# Design review: a helical minibinder against a bacterial histidine kinase

## The target and its site

The target was a histidine kinase from Eubacteriales, possibly one domain of the full protein. Histidine kinases are signaling proteins that bacteria use to sense and respond to their surroundings.

Target sequence: MVNLDKKILYEQLDNFQILRHDFLNYFQVIKGYLQLNMPDKALAYIDEVLVEIRPQQDIYKIGQKTLLGILLGWYFKLRLKGAEFVLDFPPEMKNEEFWLNHWQEEYALSFSGYTKDCLDLFVQGDQDVETLTAKIQFGVISGGFSCEFRLYKEDNLLEMNVYSTVYQKV

The site was helical. One stretch ran from F16 to Q35 and offered F16, L19, F23, L24, F27, I30 and L34, with R20 and K31 adding positive charge. The other ran from P39 to Y60 and offered L43, I46, V49, L50 and I53, with D47 as an acidic point and Q56, Q57 and Y60 toward its end. The surface was mostly greasy, with polar groups at its margins.

The binder was an 80-residue minibinder.

Starting sequence: MSEKEIKIKITLKLFLLVLLFVELFSSDEDIKKRAKRISEYIKKNAPKGEQSILNAVSKELSELAKEFGLKDIIIKIIEE

In silico complex, binder last:
């Protein structure tokens, strides 16, 4: 099998280019509105951008780099499906030292597989994915972590999938 | 809202976008920490007055933005 760290690295490089391109495009649009003397449209667009980038800001707060890379890849794939990404996690997960005792390298493969299983929930049928919200909640477990994926259409829970590092220590 | 008030509000929010870009894409950890610090200063002090924040941070932000080719956008907004 291809080394998972190499796969995550390649995905991070791709995601880096996408995010950089998005930011440069944001700046060009803002500049365009200002050059056309349309400051109200520039302001409204900036407010829209600040809302749009919140999920990336939340992902970058995670203190474990491999997990961050997997989450970022997950985010971009959900974005391609038109789903909103909402991330919530305990504050201690921002701390790199927390992860010294809660991350093991085998978690990368199992968690990456879990994210793919969650993405497969979108491929069922021809539905309007732009109305979907993916809520992702992390929890602390001794020596590891848990993750709960909930897929909503408006306020209705459609699917749920749970990951726990307890089940991955075989 | 006056045209000047709109420009100041745009400038501060644009600063937040530039600072986020620097924080995400700089390879220099000192520069990332500076960007994060200035961003937090802007967010904390915004209720106290947008003009005073603009005066306090615009030089340092212009220097950070220069490294990433964003100086032209920021200079036009600051100077106008």
């Amino acid at each position: 099998m291809v080394n998972l760290d190499k796969k995550i690295l390649y995905e991070q490089l791709d995601n880096f280019q996408i995010l950089r391109h998005d930011f440069l495009n944001y700046f060009q649009v803002i500049k365009g509105y200002l050059q056309l003397n349309m400051p109200d449209k520039a302001l409204a667009y900036i407010d829209e951008v600040l809302v749009e980038i919140r999920p990336q800001q939340d992902i970058y707060k995670i203190g474990q780099k491999t997990l961050l890379g997997i989450l970022l890849g997950w985010y971009f794939k959900l974005r391609l499906k038109g789903a909103e990404f909402v991330l919530d996690f305990p504050p201690e997960m921002k701390n790199e030292e927390f992860w010294l005792n809660h991350w093991q390298e085998e978690y990368a493969l199992s968690f990456s597989g879990y994210t793919k299983d969650c993405l497969d929930l979108f491929v069922q049928g021809d539905q309007d994915v732009e109305t979907l919200t993916a809520k992702i909640q992390f929890g602390v477990i001794s020596g590891g972590f848990s993750c709960e994926f909930r897929l909503y259409k408006e306020d209705n829970l459609l699917e749920m999938n749970v990951y726990s590092t307890v089940y991955q220590k075989v | 809202m006056s045209e000047k008030e709109i420009k100041i509000k745009i400038t501060l929010k644009l600063f937040l976008l530039v600072l986020l870009f620097v924080e995400l894409f700089s390879s220099d950890e000192d520069i990332k920490k500076r960007a994060k610090r200035i961003s937090e200063y802007i967010k904390k002090n915004a209720p106290k007055g947008e003009q005073s924040i603009l005066n306090a941070v615009s030089k340092e932000l212009s220097e950070l933005a220069k490294e990433f080719g964003l100086k032209d956008i920021i200079i036009k907004i600051i100077e106008e």

Its helix 1 supplied most of the interface. I6, K9 and I10 lay near the target's P39 and L43, L14, L17 and V18 met the target's F27, and L20, F21, L24 and F25 continued toward the target's F23 and Y60. K13 formed a salt bridge with the target's D47. Helix 4 added L70, I73 and I77 against the target's F27, K31 and L34.

Structures and outcomes alike were computed, not measured, so every effect on binding described here is a prediction. Each round was compared with the best design so far, called the template.

## The middle of helix 1: positions 21 and 17

The first round made the replacement F21Y. It was predicted to be strongly deleterious, and the starting design remained the template. F21 had rested against the target's R20, F23 and F27. The model could not place the tyrosine variant reliably, so its new contacts are unknown. Tyrosine keeps the aromatic ring but adds a polar hydroxyl, which may have been unwelcome beside the two target phenylalanines.

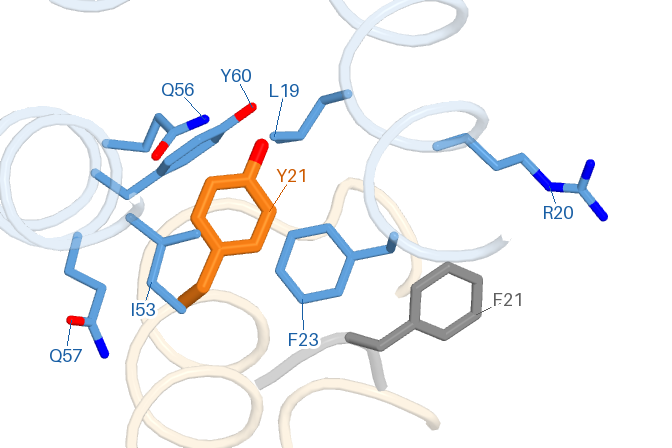
Close-up of F21Y laid onto the earlier design's pose, with the old side chain gray, the new one orange, and target residues L19, R20, F23, I53, Q56, Q57 and Y60 blue. Here and below, any dashes link polar atoms that lie close in one sampled model; a bond that most other predictions lack is treated as absent in the text.

The next round tested L17Y, and the variant ranked far lower than the template, which was kept. L17 had sat mid-helix against the target's F27, V49 and L50, an entirely nonpolar group. No trustworthy placement emerged for Y17. A likely reason is that tyrosine was both larger and more polar than the leucine it replaced.

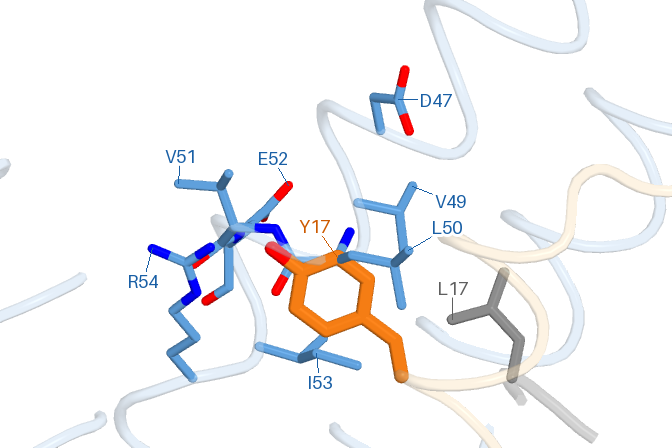
Close-up of L17Y laid onto the earlier design's pose, with target residues D47, V49, L50, V51, E52, I53 and R54.

The same position then received a lysine, L17K. Predicted binding was greatly reduced, and the template did not change. The leucine's greasy contacts with the target's F27, V49 and L50 were again what stood to be lost, and the lysine's own contacts could not be read with confidence. A positive charge facing those nonpolar side chains probably paid a cost that nothing nearby was seen to repay.

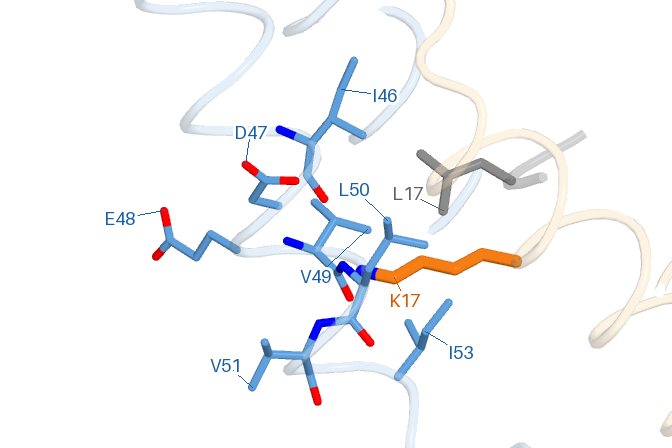
Close-up of L17K laid onto the earlier design's pose, with target residues I46, D47, E48, V49, L50, V51 and I53.

A paired round combined L17W with L24F. The pair came out far behind in the prediction, leaving the starting design in place. L17 had touched the target's F27, V49 and L50, while L24, farther along helix 1, had touched the target's F23 and Y60. Neither new aromatic side chain was positioned reliably. Both were larger than leucine, so crowding is a possible cause, but the round could not say which replacement mattered more.

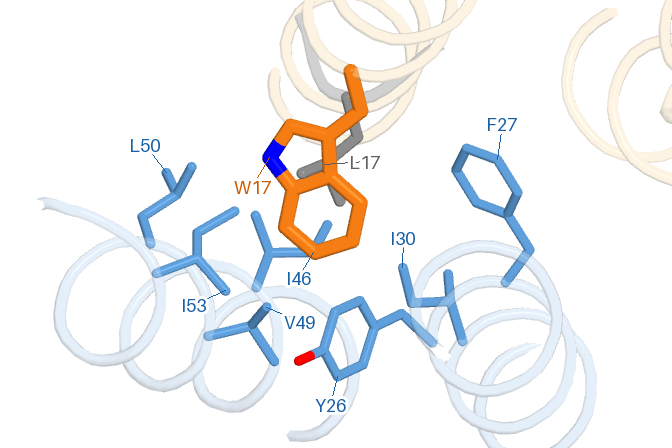
Close-up of L17W, with target residues Y26, F27, I30, I46, V49, L50 and I53.

## The two ends of helix 1

Next came I6F together with L24R. This double variant was predicted to be markedly harmful, and the template stood. I6, near the start of helix 1, had rested on the target's P39; L24, near the other end, had rested on the target's F23 and Y60. The variant's pose was too uncertain to show what F6 or R24 did. One change added bulk and the other added charge, and their effects could not be separated.

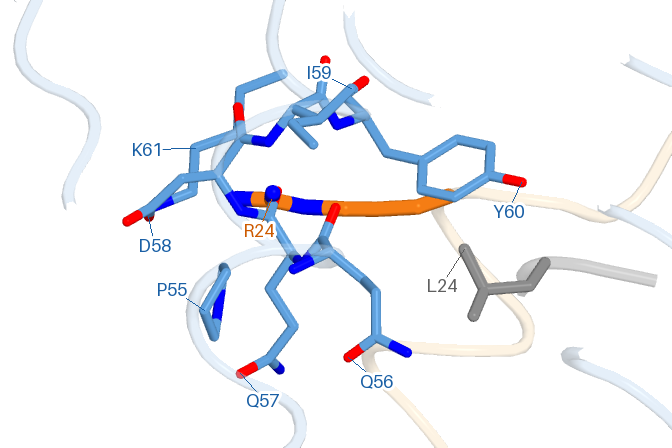
Close-up of L24R laid onto the earlier design's pose, with target residues P55, Q56, Q57, D58, I59, Y60 and K61.

Another pair joined I6T to V18A. It ranked lower than the template, though not by the widest margins, and was not carried forward. I6 had covered the target's P39 and V18 had covered the target's F27. The new contacts were not dependable. Both replacements left a smaller greasy surface, which may have weakened the hold on the target, but neither was tested separately.

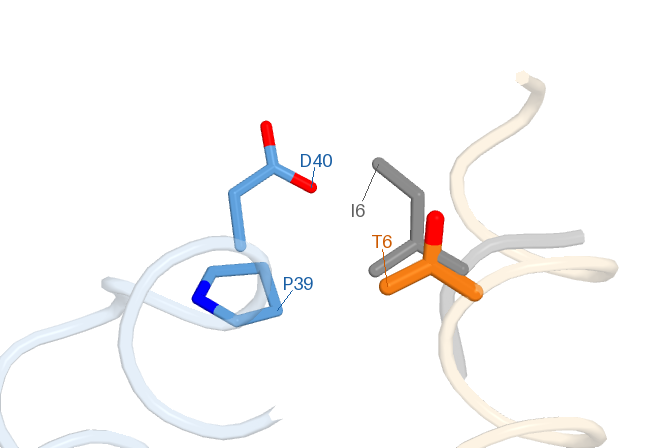
Close-up of I6T, with target residues P39 and D40.

## The target-facing side of helix 1: positions 10, 20, 16, 13 and 24

The following round exchanged two similar side chains, I10L and L20I. Predicted binding was improved, and this double variant became the new template. I10 had met the target's L34, P39 and L43; L10 met P39, A42 and L43 instead. I20 kept the old leucine's contacts with the target's F23, I53 and Q57, and the unchanged F25 now also reached the target's F23. Both exchanges preserved greasy character and size, so a better fit of shape is plausible, with the credit shared between them.

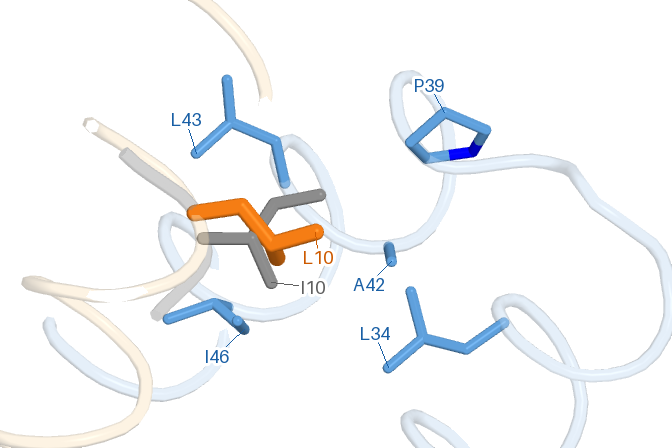
Close-up of I10L, with target residues L34, P39, A42, L43 and I46.

On that template, L16Q was tried. It ranked higher and was carried forward. L16 had made no steady contact with the target, whereas Q16 lay against the target's L50. Elsewhere, the binder's L24 lost its contact with the target's F23. A polar side chain may have been tolerated here because the leucine had contributed little greasy contact to the target. The single new contact is a thin explanation for the gain.

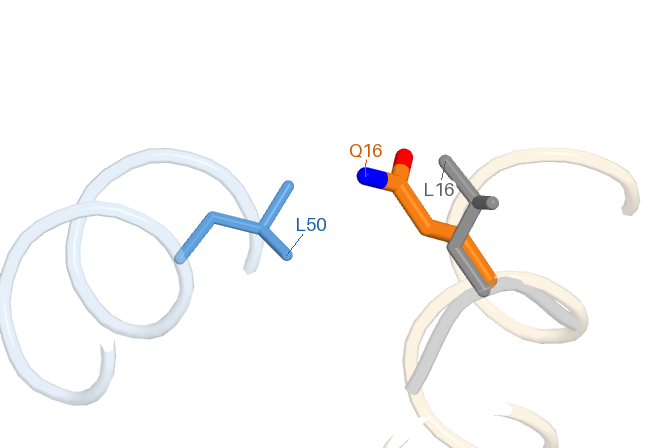
Close-up of L16Q, with target residue L50.

The next pair was K13H with L24Q. It was predicted to be deleterious, and the template with Q16 was retained. K13 had touched the target's L43 and I46 and formed a salt bridge with D47; H13 kept L43 and made a hydrogen bond to D47. Q24 still rested on the target's Y60, as L24 had. D72 gained a salt bridge with the target's K31 and K76 touched the target's L34, while L10 lost its contact with L34. Losing lysine's full charge opposite D47 may have hurt, but the pairing leaves that unproven.

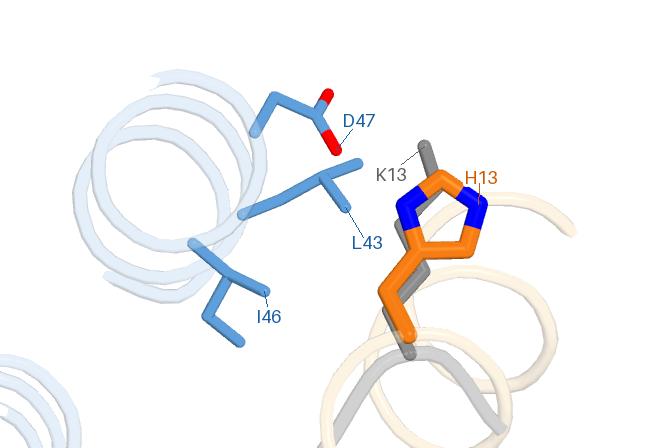
Close-up of K13H, with target residues L43, I46 and D47.

A single replacement, I20L, then restored leucine at position 20 while leaving L10 and Q16 in place. It came out behind in the prediction, so I20 stayed. Both side chains met the target's F23, I53 and Q57, and in the variant the binder's L24 also regained contact with F23. The contacts therefore did not explain the drop. A subtle difference in shape is possible, since the two side chains match in size and polarity.

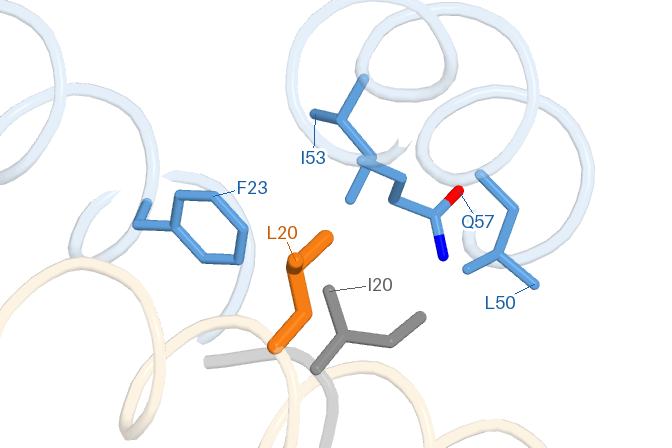
Close-up of I20L, with target residues F23, L50, I53 and Q57.

## Helix 4 and the start of helix 1

On helix 4, the replacement was I77L. It was predicted to be neutral, and the template was left as it was. I77 had rested against the target's L34, while L77 only grazed it. This looked like a minor contact at the edge of the interface, where one greasy side chain could stand in for another.

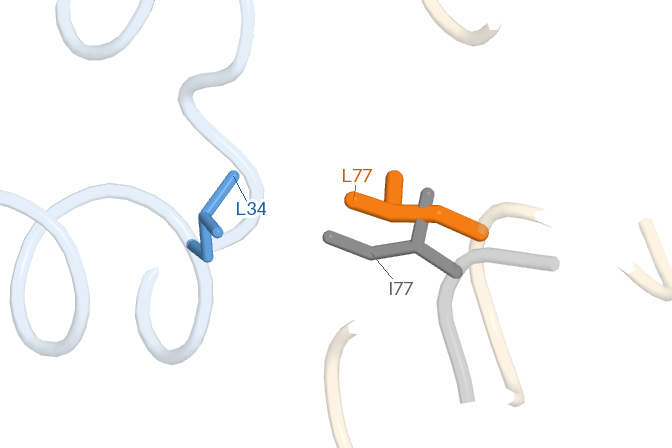
Close-up of I77L, with target residue L34.

At the start of helix 1, I6L was tested. Predicted binding was essentially unchanged, and I6 was kept. In this template I6 had only lightly brushed the target's P39, D40 and L43; L6 settled more firmly on P39 and L43. The firmer contact brought no predicted gain, perhaps because both side chains offered much the same greasy surface.

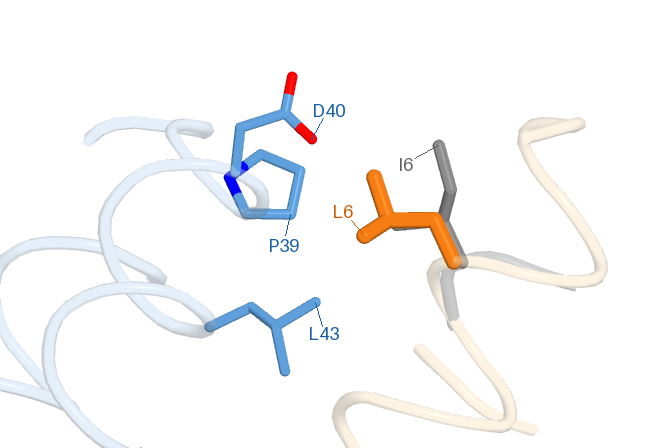
Close-up of I6L, with target residues P39, D40 and L43.

## The middle of helix 1 again

Position 17 returned in a pair, L17F with L24S. The variant ranked far lower and the template held. L17 had by now been touching the target's F23, F27, I46, V49 and L50. F17 gave up F23 but reached Y26 and I30 while keeping the others, and S24 still touched the target's Y60. The listed contacts did not account for so large a loss. The bulk of phenylalanine may have strained the packing, though S24 could also have contributed.

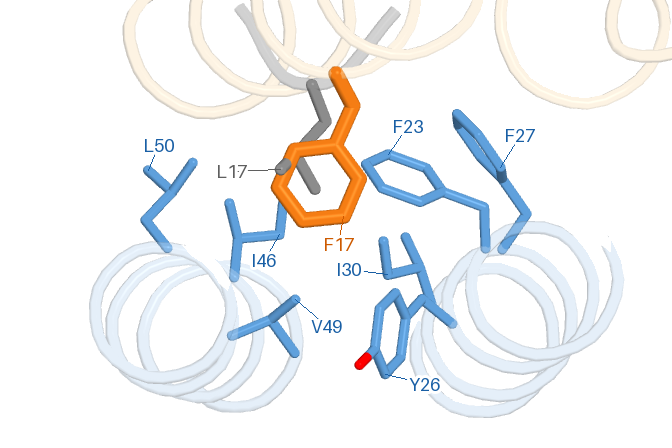
Close-up of L17F, with target residues F23, Y26, F27, I30, I46, V49 and L50.

Another pair brought L10I and F21Y together. It was predicted to be severely harmful and was set aside. L10 had met the target's L34, P39, A42 and L43; F21 had met the target's R20, F23, L24 and F27. The model gave no reliable position for either new side chain. The added hydroxyl at position 21 is a reasonable suspect, because F21Y alone had also fared far worse on the starting design, but the part played by I10 stayed unresolved.

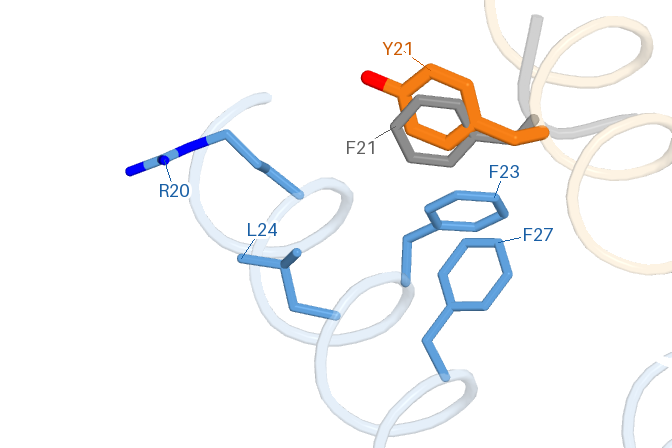
Close-up of F21Y, with target residues R20, F23, L24 and F27.

## The loop before helix 4, and position 24

In the loop before helix 4, G69V was tried. It ranked lower, and the glycine was retained. G69 had made only a faint contact with the target's K31, and V69 made no steady contact with the target at all. The binder's L24 gained the target's F23, without a predicted benefit overall. Valine's extra bulk may have been poorly accommodated in the loop, though the contacts offered little direct evidence.

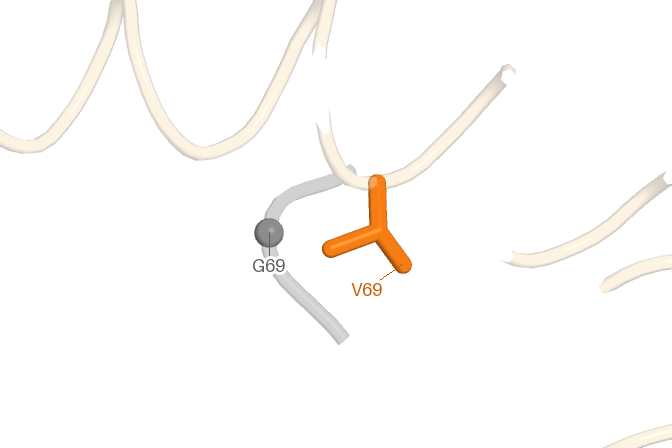
Close-up of G69V, with no target residue close enough to be drawn.

At position 24, L24R was now tested alone. It was predicted to be beneficial and became the new template. L24 had rested only on the target's Y60. R24 kept that contact and added hydrogen bonds to the target's Q56 and Q57. K13 also gained the target's L50, while L17 lost F23 and I20 lost I53. Arginine's polar, charged end probably suited the two glutamines better than leucine could. The earlier failure of R24 alongside F6, on the starting design, therefore did not show that arginine itself was unsuitable.

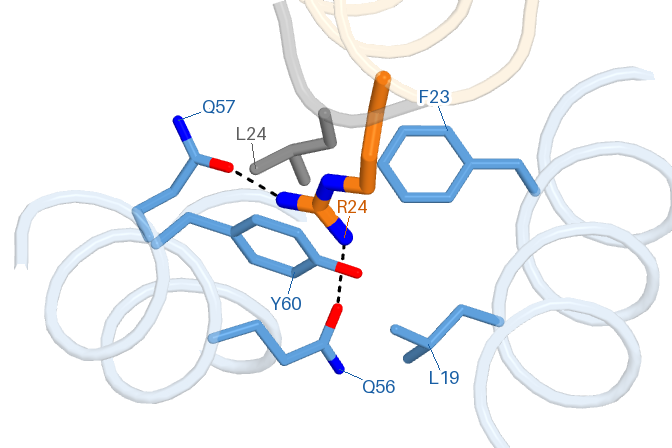
Close-up of L24R, with target residues L19, F23, Q56, Q57 and Y60.

## The final design

The best design carried I10L, L16Q, L20I and L24R, and it ranked far higher than the starting design.

Final sequence: MSEKEIKIKLTLKLFQLVLIFVERFSSDEDIKKRAKRISEYIKKNAPKGEQSILNAVSKELSELAKEFGLKDIIIKIIEE

Its modelled interface was confident. L10, L14, L17, V18, I20, F21 and F25 formed the greasy band, K13 kept its salt bridge with the target's D47, and R24 held the target's Q56 and Q57. F68 touched the target's L24 and F27, and the backbone of G69 formed a hydrogen bond to the target's K31.

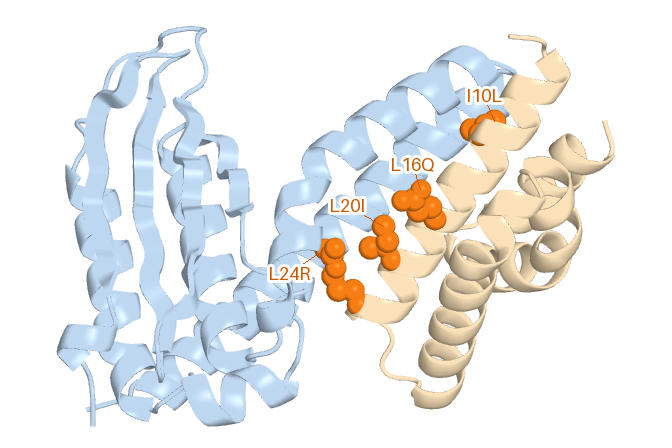
The whole final complex, with the target pale blue, the binder pale orange, and the side chains that differ from the start shown as orange spheres.

## What this target wants from a binder

The predictions favored a greasy helix with polar groups placed at particular points. Position 17 carried the center and favored leucine: tyrosine and lysine each failed alone, and tryptophan and phenylalanine failed in pairs. Position 21 favored phenylalanine, with tyrosine faring badly both times. Position 20 favored isoleucine over leucine in the improved template. Leucine at position 10 belonged to a successful pair, but its own share was never isolated.

Around that core, the predictions favored glutamine at 16 and arginine at 24, where the target's Q56 and Q57 could be engaged. Lysine at 13 suited the target's acidic D47, although histidine was tried only in a pair. Position 6 accepted isoleucine or leucine, as did position 77, and position 69 favored glycine over valine. The case for valine at 18 rested on one paired round and remained tentative.

The main things to avoid were charge or extra bulk at position 17 and an added hydroxyl at position 21. More contacts did not guarantee a better prediction, so a replacement was best judged by whether its size and polarity suited the target residues around it.